Student: The target is a STAS-like domain-containing protein from Pasteurella multocida: MKRKQMTNEIKIYVKDFSDDPFGRDDNDGPFNGDKFRREYLSDAFKKFDKIIVDFDGLQAFPGTSFIGSAFVGLMTIDKIPYQTILSKLEVLPKDSVYPETVKIILNTQRHLTIGRL

The starting design is a 72-residue minibinder: SEEEREELLRKLRRLFKDMRQNRRMLRRRIERAAREGRPIEMFIFIVRDYKETRGIMMRYLRKLLEKLAALQ

Predicted structure:
Amino acid sequence: MKRKQMTNEIKIYVKDFSDDPFGRDDNDGPFNGDKFRREYLSDAFKKFDKIIVDFDGLQAFPGTSFIGSAFVGLMTIDKIPYQTILSKLEVLPKDSVYPETVKIILNTQRHLTIGRL
Amino acid sequence: SEEEREELLRKLRRLFKDMRQNRRMLRRRIERAAREGRPIEMFIFIVRDYKETRGIMMRYLRKLLEKLAALQ
């Protein structure tokens, strides 16, 4: 029986997927955002109350195409509501541009959640 | 506050590191696409992705500078 005050969480390091993640899907390359979503994010959002995604340690900045496919795909493909993603997701490092980048991309596309502004 | 100002300065220093990394990766991705014989559409995509990312970084830079100005 789970206690109400305990948080079920997972920490995901993007570098464990690839040192150089890039692109939208398999047409753009092998370590793309759609693949990262399928392999790392989709199940995590179903199973955990808090998902920490840490971009530290990459040899390459993944760009908006990777981030878009990975995180917007949670709304458009996995059908997870925008507010649920916001409530569960934490992006690291906090002193990097990554939290703002993910927030901007998700917010720009928030209308894609059915019945939600 | 002094703590808030120090945090903003840390974010600025990190942002400049991220901007340099972003530019380095443009070169690597272009070079890779060339070695792999990718079509012109891939080069256009790589450049567009770089520009969009840089735009977000510049928007973030402006926000950090506005917050620093507001602390004076």

Where do they meet?

Tutor: Two binder helices lie across target loops bearing Asp20, Phe22, Phe61 and Asp95, and helical residues including Thr64, Ser65, Val97 and Glu100. Every structure and binding effect here is a computational prediction, with no experimental measurement behind it. Each round compares one mutation with the parent sequence, the best design so far.

Student: How does Y60L affect affinity for the target?

Tutor: Predicted affinity decreases. In the binder's second helix, Tyr60 rests against target Val97 and Glu100. Leucine reaches both, but elsewhere binder Arg14 loses its salt bridge to target Asp56, and binder Gln21 its hydrogen bond to target Leu58. Tyrosine may help seat the whole binder, so it stays.

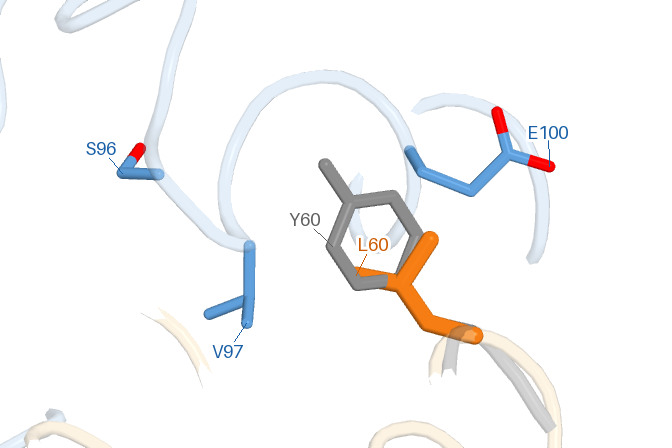
Y60L beside target Ser96, Val97 and Glu100, with the old side chain gray, the new one orange and target residues blue. Dashes in these pictures mark polar contacts in a single prediction; a bond that most other predictions lack is treated as absent in the text.

Student: Does E52F bind more tightly than the parent sequence?

Tutor: No, modelled binding is weaker. Glu52, also in the second helix, hydrogen-bonds to target Thr64. Phenylalanine touches that threonine but cannot make the bond. Although binder Thr53 picks one up, the target's hydroxyl seems better served with glutamate present.

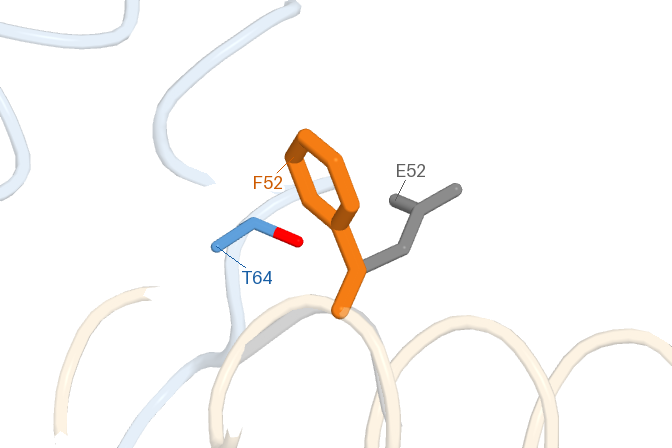
E52F beside target Thr64.

Student: Is binding lost with F45N?

Tutor: Yes, predicted binding declines. Phe45 spreads from the second helix over target Phe22, Gly23, Arg24, Asp28 and Ser65. Asparagine only grazes Arg24 and Asp28. A small polar group probably leaves bare a surface that the ring covers well.

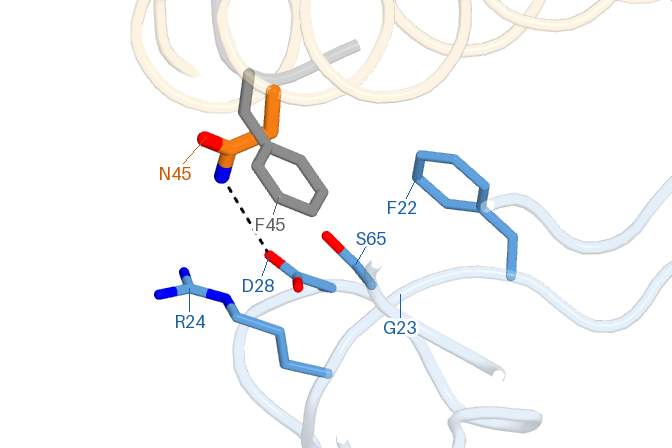
F45N with target Phe22, Gly23, Arg24, Asp28 and Ser65.

Student: Can I order L15I without worrying about losing binding?

Tutor: Going by the prediction, binding should hold steady. Leucine and isoleucine at this first-helix position both meet target Val97, so either hydrophobic shape appears adequate. Binder Tyr60 adds a hydrogen bond to the backbone of target Ser96, without evident benefit. Leu15 stays.

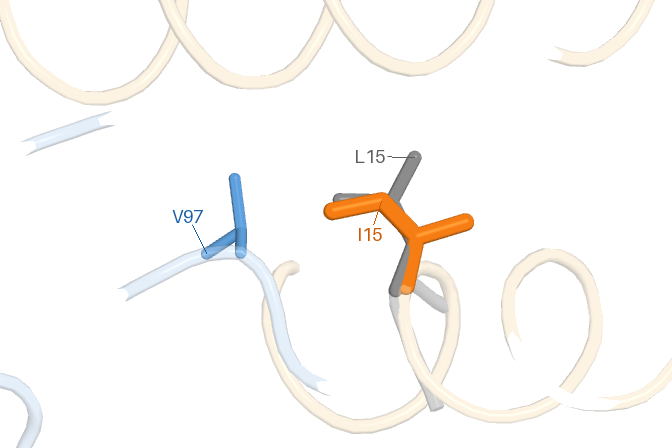
L15I beside target Val97.

Student: If we swap in N22I, does the binder hold on any differently?

Tutor: Not really, the computed hold is about the same. Asn22 in the first helix hardly reaches target Phe61, whereas isoleucine sits against the ring. Binder Arg14 loses its salt bridge to target Asp56, however, which may offset the hydrophobic gain. The mutation is left out.

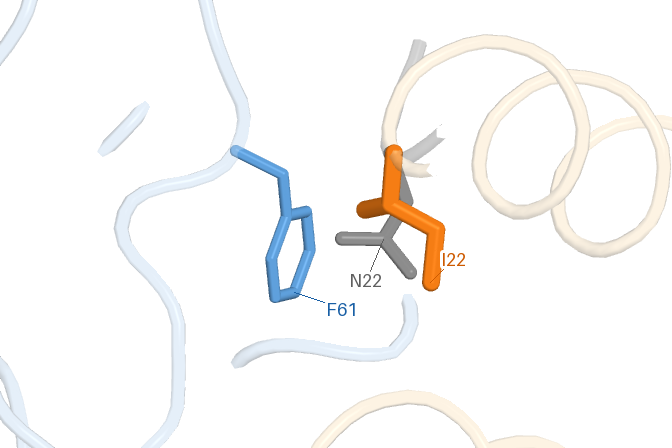
N22I beside target Phe61.

Student: What does R14Y do to affinity?

Tutor: It has no discernible predicted effect. From the first helix, Arg14 pairs with target Asp56 and Asp95 and touches Pro93 and Ser96. Neutral tyrosine gives up the salt bridges, keeping contact with Asp95 and Ser96. Binder Arg10 now pairs with Asp95, perhaps compensating. The parent sequence is unchanged.

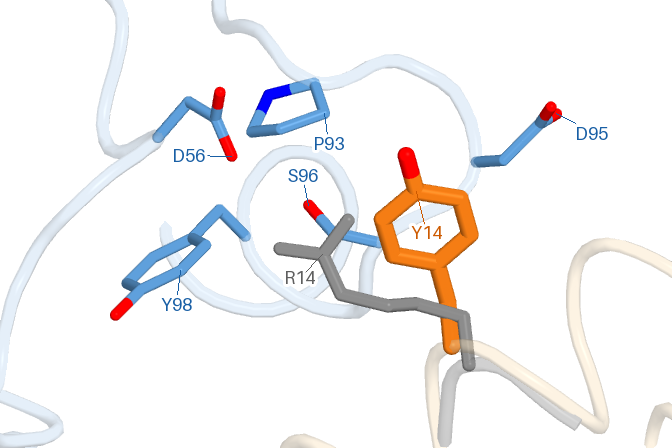
R14Y with target Asp56, Pro93, Asp95, Ser96 and Tyr98.

Student: Is D18E a tighter binder than the parent sequence?

Tutor: Yes, it is predicted to bind more tightly. Asp18, in the first helix, touches only target Val97. Glutamate also reaches target Phe61 and Ser96, and hydrogen-bonds to the Val97 backbone. The charge is the same, so the extra methylene probably supplies the reach needed. D18E joins the parent sequence.

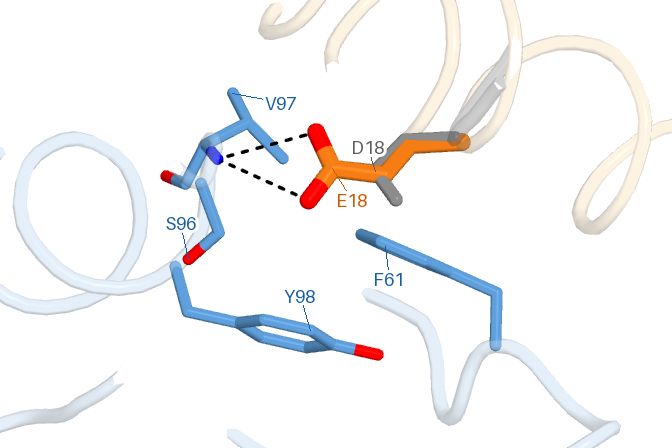
D18E with target Phe61, Ser96, Val97 and Tyr98.

Student: Does M25R cost us binding?

Tutor: No, modelled binding is preserved. Met25 in the first helix lies on target Ala60. Arginine instead hydrogen-bonds to the target's Phe61 backbone and touches Pro62. Binder Arg29 gives up its backbone bonds to target Pro21 and Phe61 for one to Asp20. This looks like an even trade, and Met25 stays.

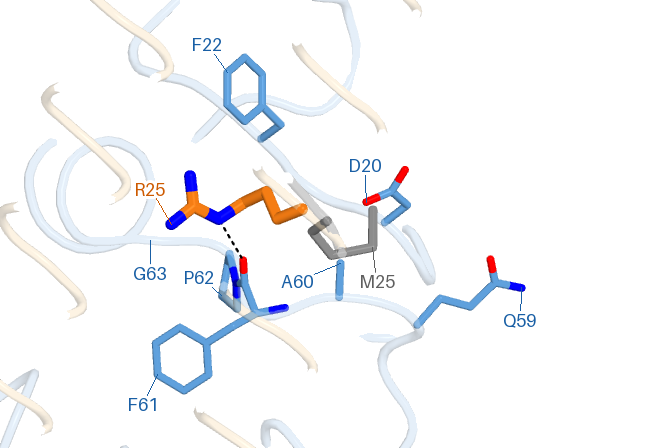
M25R with target Asp20, Phe22 and Gln59 through Gly63.

Student: Could I safely order K11H?

Tutor: No, binding is expected to drop. Both side chains touch target Asp95 from the first helix, but histidine is shorter and usually neutral, a poorer match for an acid. Binder Arg14 gains a backbone bond to that aspartate, while binder Glu18 loses its contacts with target Ser96 and Val97. That loss may explain the decline, and Lys11 remains.

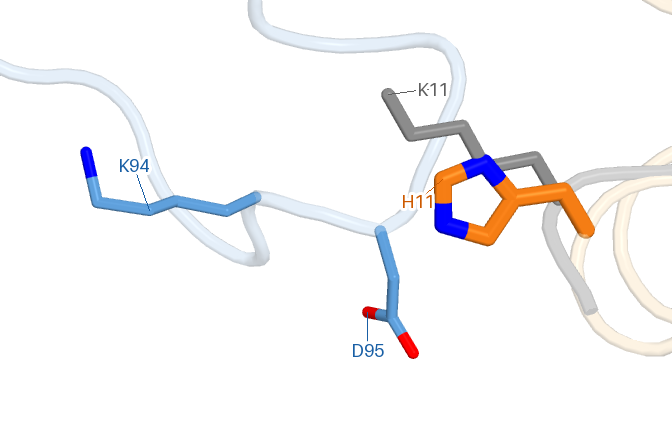
K11H beside target Lys94 and Asp95.

Student: With F45Q swapped in, does the hold on the target change?

Tutor: Yes, the predicted hold loosens. Glutamine is longer than asparagine, yet only brushes target Phe22, Arg24, Asp28 and Ser65. Binder Thr53 also loses its bond to the target's Thr64 backbone. Both amides fall short, suggesting that this patch needs a broad nonpolar face like that of Phe45.

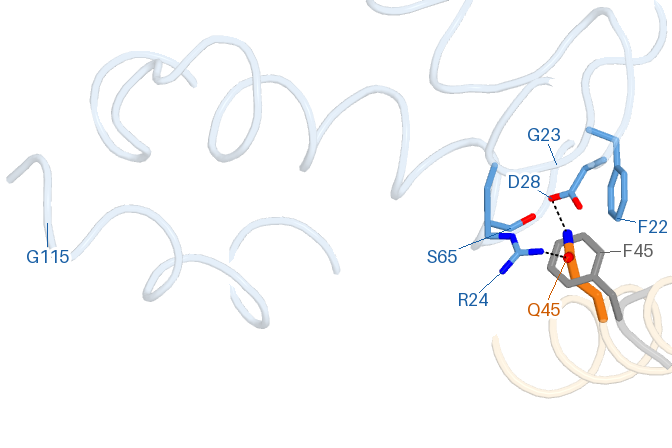
F45Q with target Phe22, Gly23, Arg24, Asp28, Ser65 and Gly115.

Student: How would you evaluate the effect of Y60F on affinity?

Tutor: Computed affinity decreases. Phenylalanine still meets target Val97 and Glu100, but binder Gln21 loses its bond to target Leu58, as it does with leucine. Both replacements lack tyrosine's hydroxyl, which may suit the polar surroundings of target Glu100. The local contacts alone don't explain the preference, but Tyr60 stays.

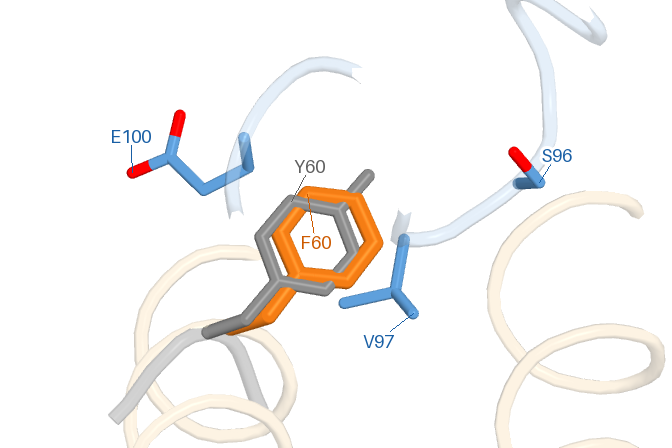
Y60F with target Ser96, Val97 and Glu100.

Student: Does R48Y bind more tightly than the parent sequence?

Tutor: No, predicted binding is essentially unchanged. Neither arginine nor tyrosine at this second-helix position makes lasting contact with the target, so exchanging a charge for a ring probably has little to act on. It isn't carried forward.

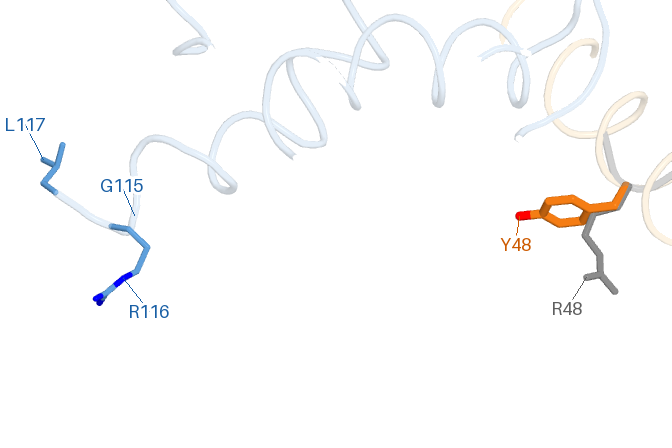
R48Y with target Gly115, Arg116 and Leu117.

Student: Is any binding lost with M25L?

Tutor: Yes, it declines in the model. Leucine keeps methionine's contact with target Ala60 and adds Phe61, while binder Asp49 loses touch with target Phe22. The contacts offer no clear explanation. Since arginine is tolerated, a long, flexible chain may fit better than one that branches like leucine. Met25 stays.

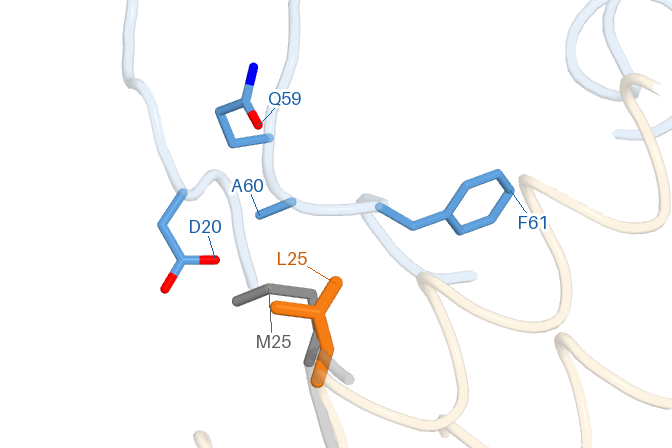
M25L with target Asp20, Gln59, Ala60 and Phe61.

Student: Can I order R29Q without risking binding?

Tutor: Yes, binding is predicted to improve. Arg29 in the first helix forms a salt bridge with target Asp20, hydrogen-bonds to the Pro21 and Phe61 backbones, and touches Phe22. Glutamine keeps only the Phe22 contact, and binder Arg32 also lets go of Asp20.

In return, binder Gln21 settles against target Ala60 and makes a backbone-to-backbone hydrogen bond with Phe61, while binder Arg10 pairs with target Asp95. The smaller, neutral side chain may let the helix sit more favorably. R29Q joins D18E in the parent sequence.

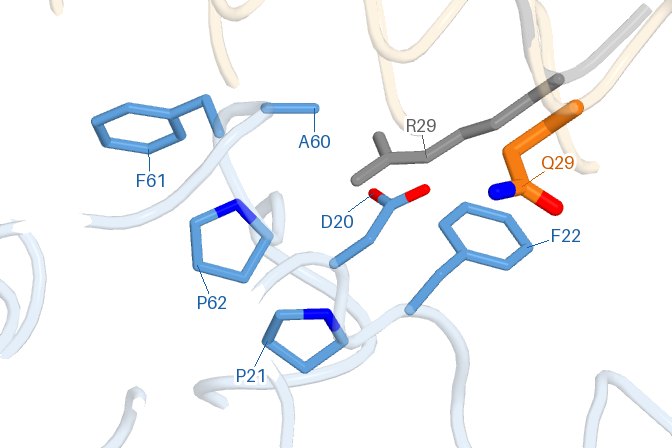
R29Q with target Asp20, Pro21, Phe22, Ala60, Phe61 and Pro62.

Student: If we swap in Q21Y, does the binder grip differently?

Tutor: Not really, the prediction is much as before. Gln21 in the first helix hydrogen-bonds to the target's Leu58 backbone. Tyrosine gives that up and lies along target Leu58 through Phe61, retaining the backbone-to-backbone bond with Phe61. Broader coverage seems to balance the lost bond, and Gln21 stays.

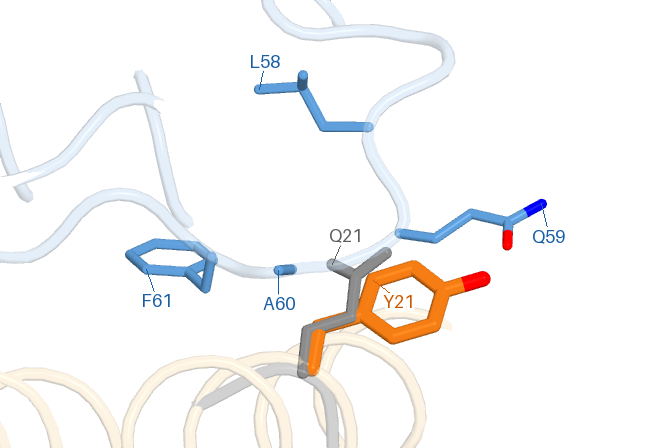
Q21Y with target Leu58, Gln59, Ala60 and Phe61.

Student: What effect does R38W have on affinity?

Tutor: The predictions show no discernible effect. Arg38, in a binder loop, hydrogen-bonds to the side chain and backbone of target Asn27. Tryptophan instead leans on target Asn27 and Asp28, and binder Arg10 loses its salt bridge to target Asp95. This exposed loop seems to accept either kind of contact, and Arg38 stays.

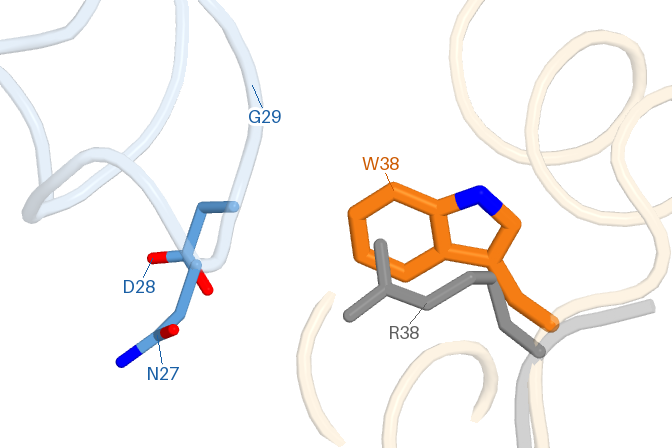
R38W with target Asn27, Asp28 and Gly29.

Student: Which design comes out best?

Tutor: The D18E/R29Q variant, which is predicted to bind far better than the starting design and has a confidently modelled interface. Its sequence is: SEEEREELLRKLRRLFKEMRQNRRMLRRQIERAAREGRPIEMFIFIVRDYKETRGIMMRYLRKLLEKLAALQ

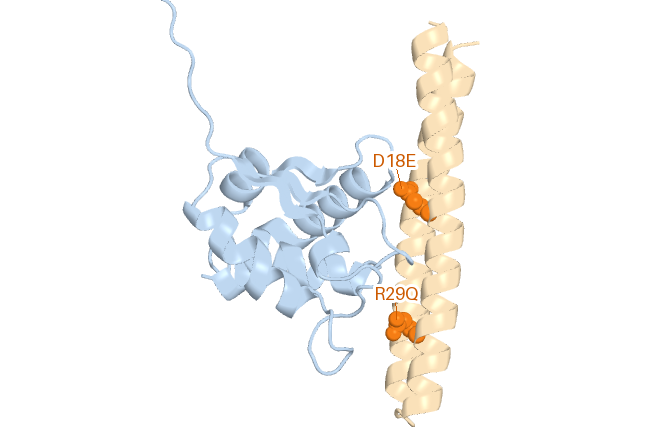
The whole final complex, with the target pale blue, the binder pale orange and the side chains that differ from the start as orange spheres.

Student: So what does this target want from a binder?

Tutor: On the binder's first helix, the predictions favor glutamate at 18, long enough to reach the target's Val97 backbone, and glutamine over arginine at 29, beside target Phe22. They also favor lysine at 11 near target Asp95, and a flexible side chain at 25.

On the second helix, they favor phenylalanine at 45 over the target's Phe22 loop, glutamate at 52 to bond with target Thr64, and tyrosine at 60 against target Val97 and Glu100. Binder Asp49 and Thr53 also bond to the target's Thr64 region, and Met57 covers target Phe61 and Val97, though these three are never varied. Binder positions 14, 15, 21, 22, 38 and 48 each accept the one alternative tried.

The predictions argue against small polar amides at 45, leucine or phenylalanine at 60, phenylalanine at 52, histidine at 11 and leucine at 25. They also caution against judging a residue by its own contacts alone, since giving some up can go with a better fit across the interface.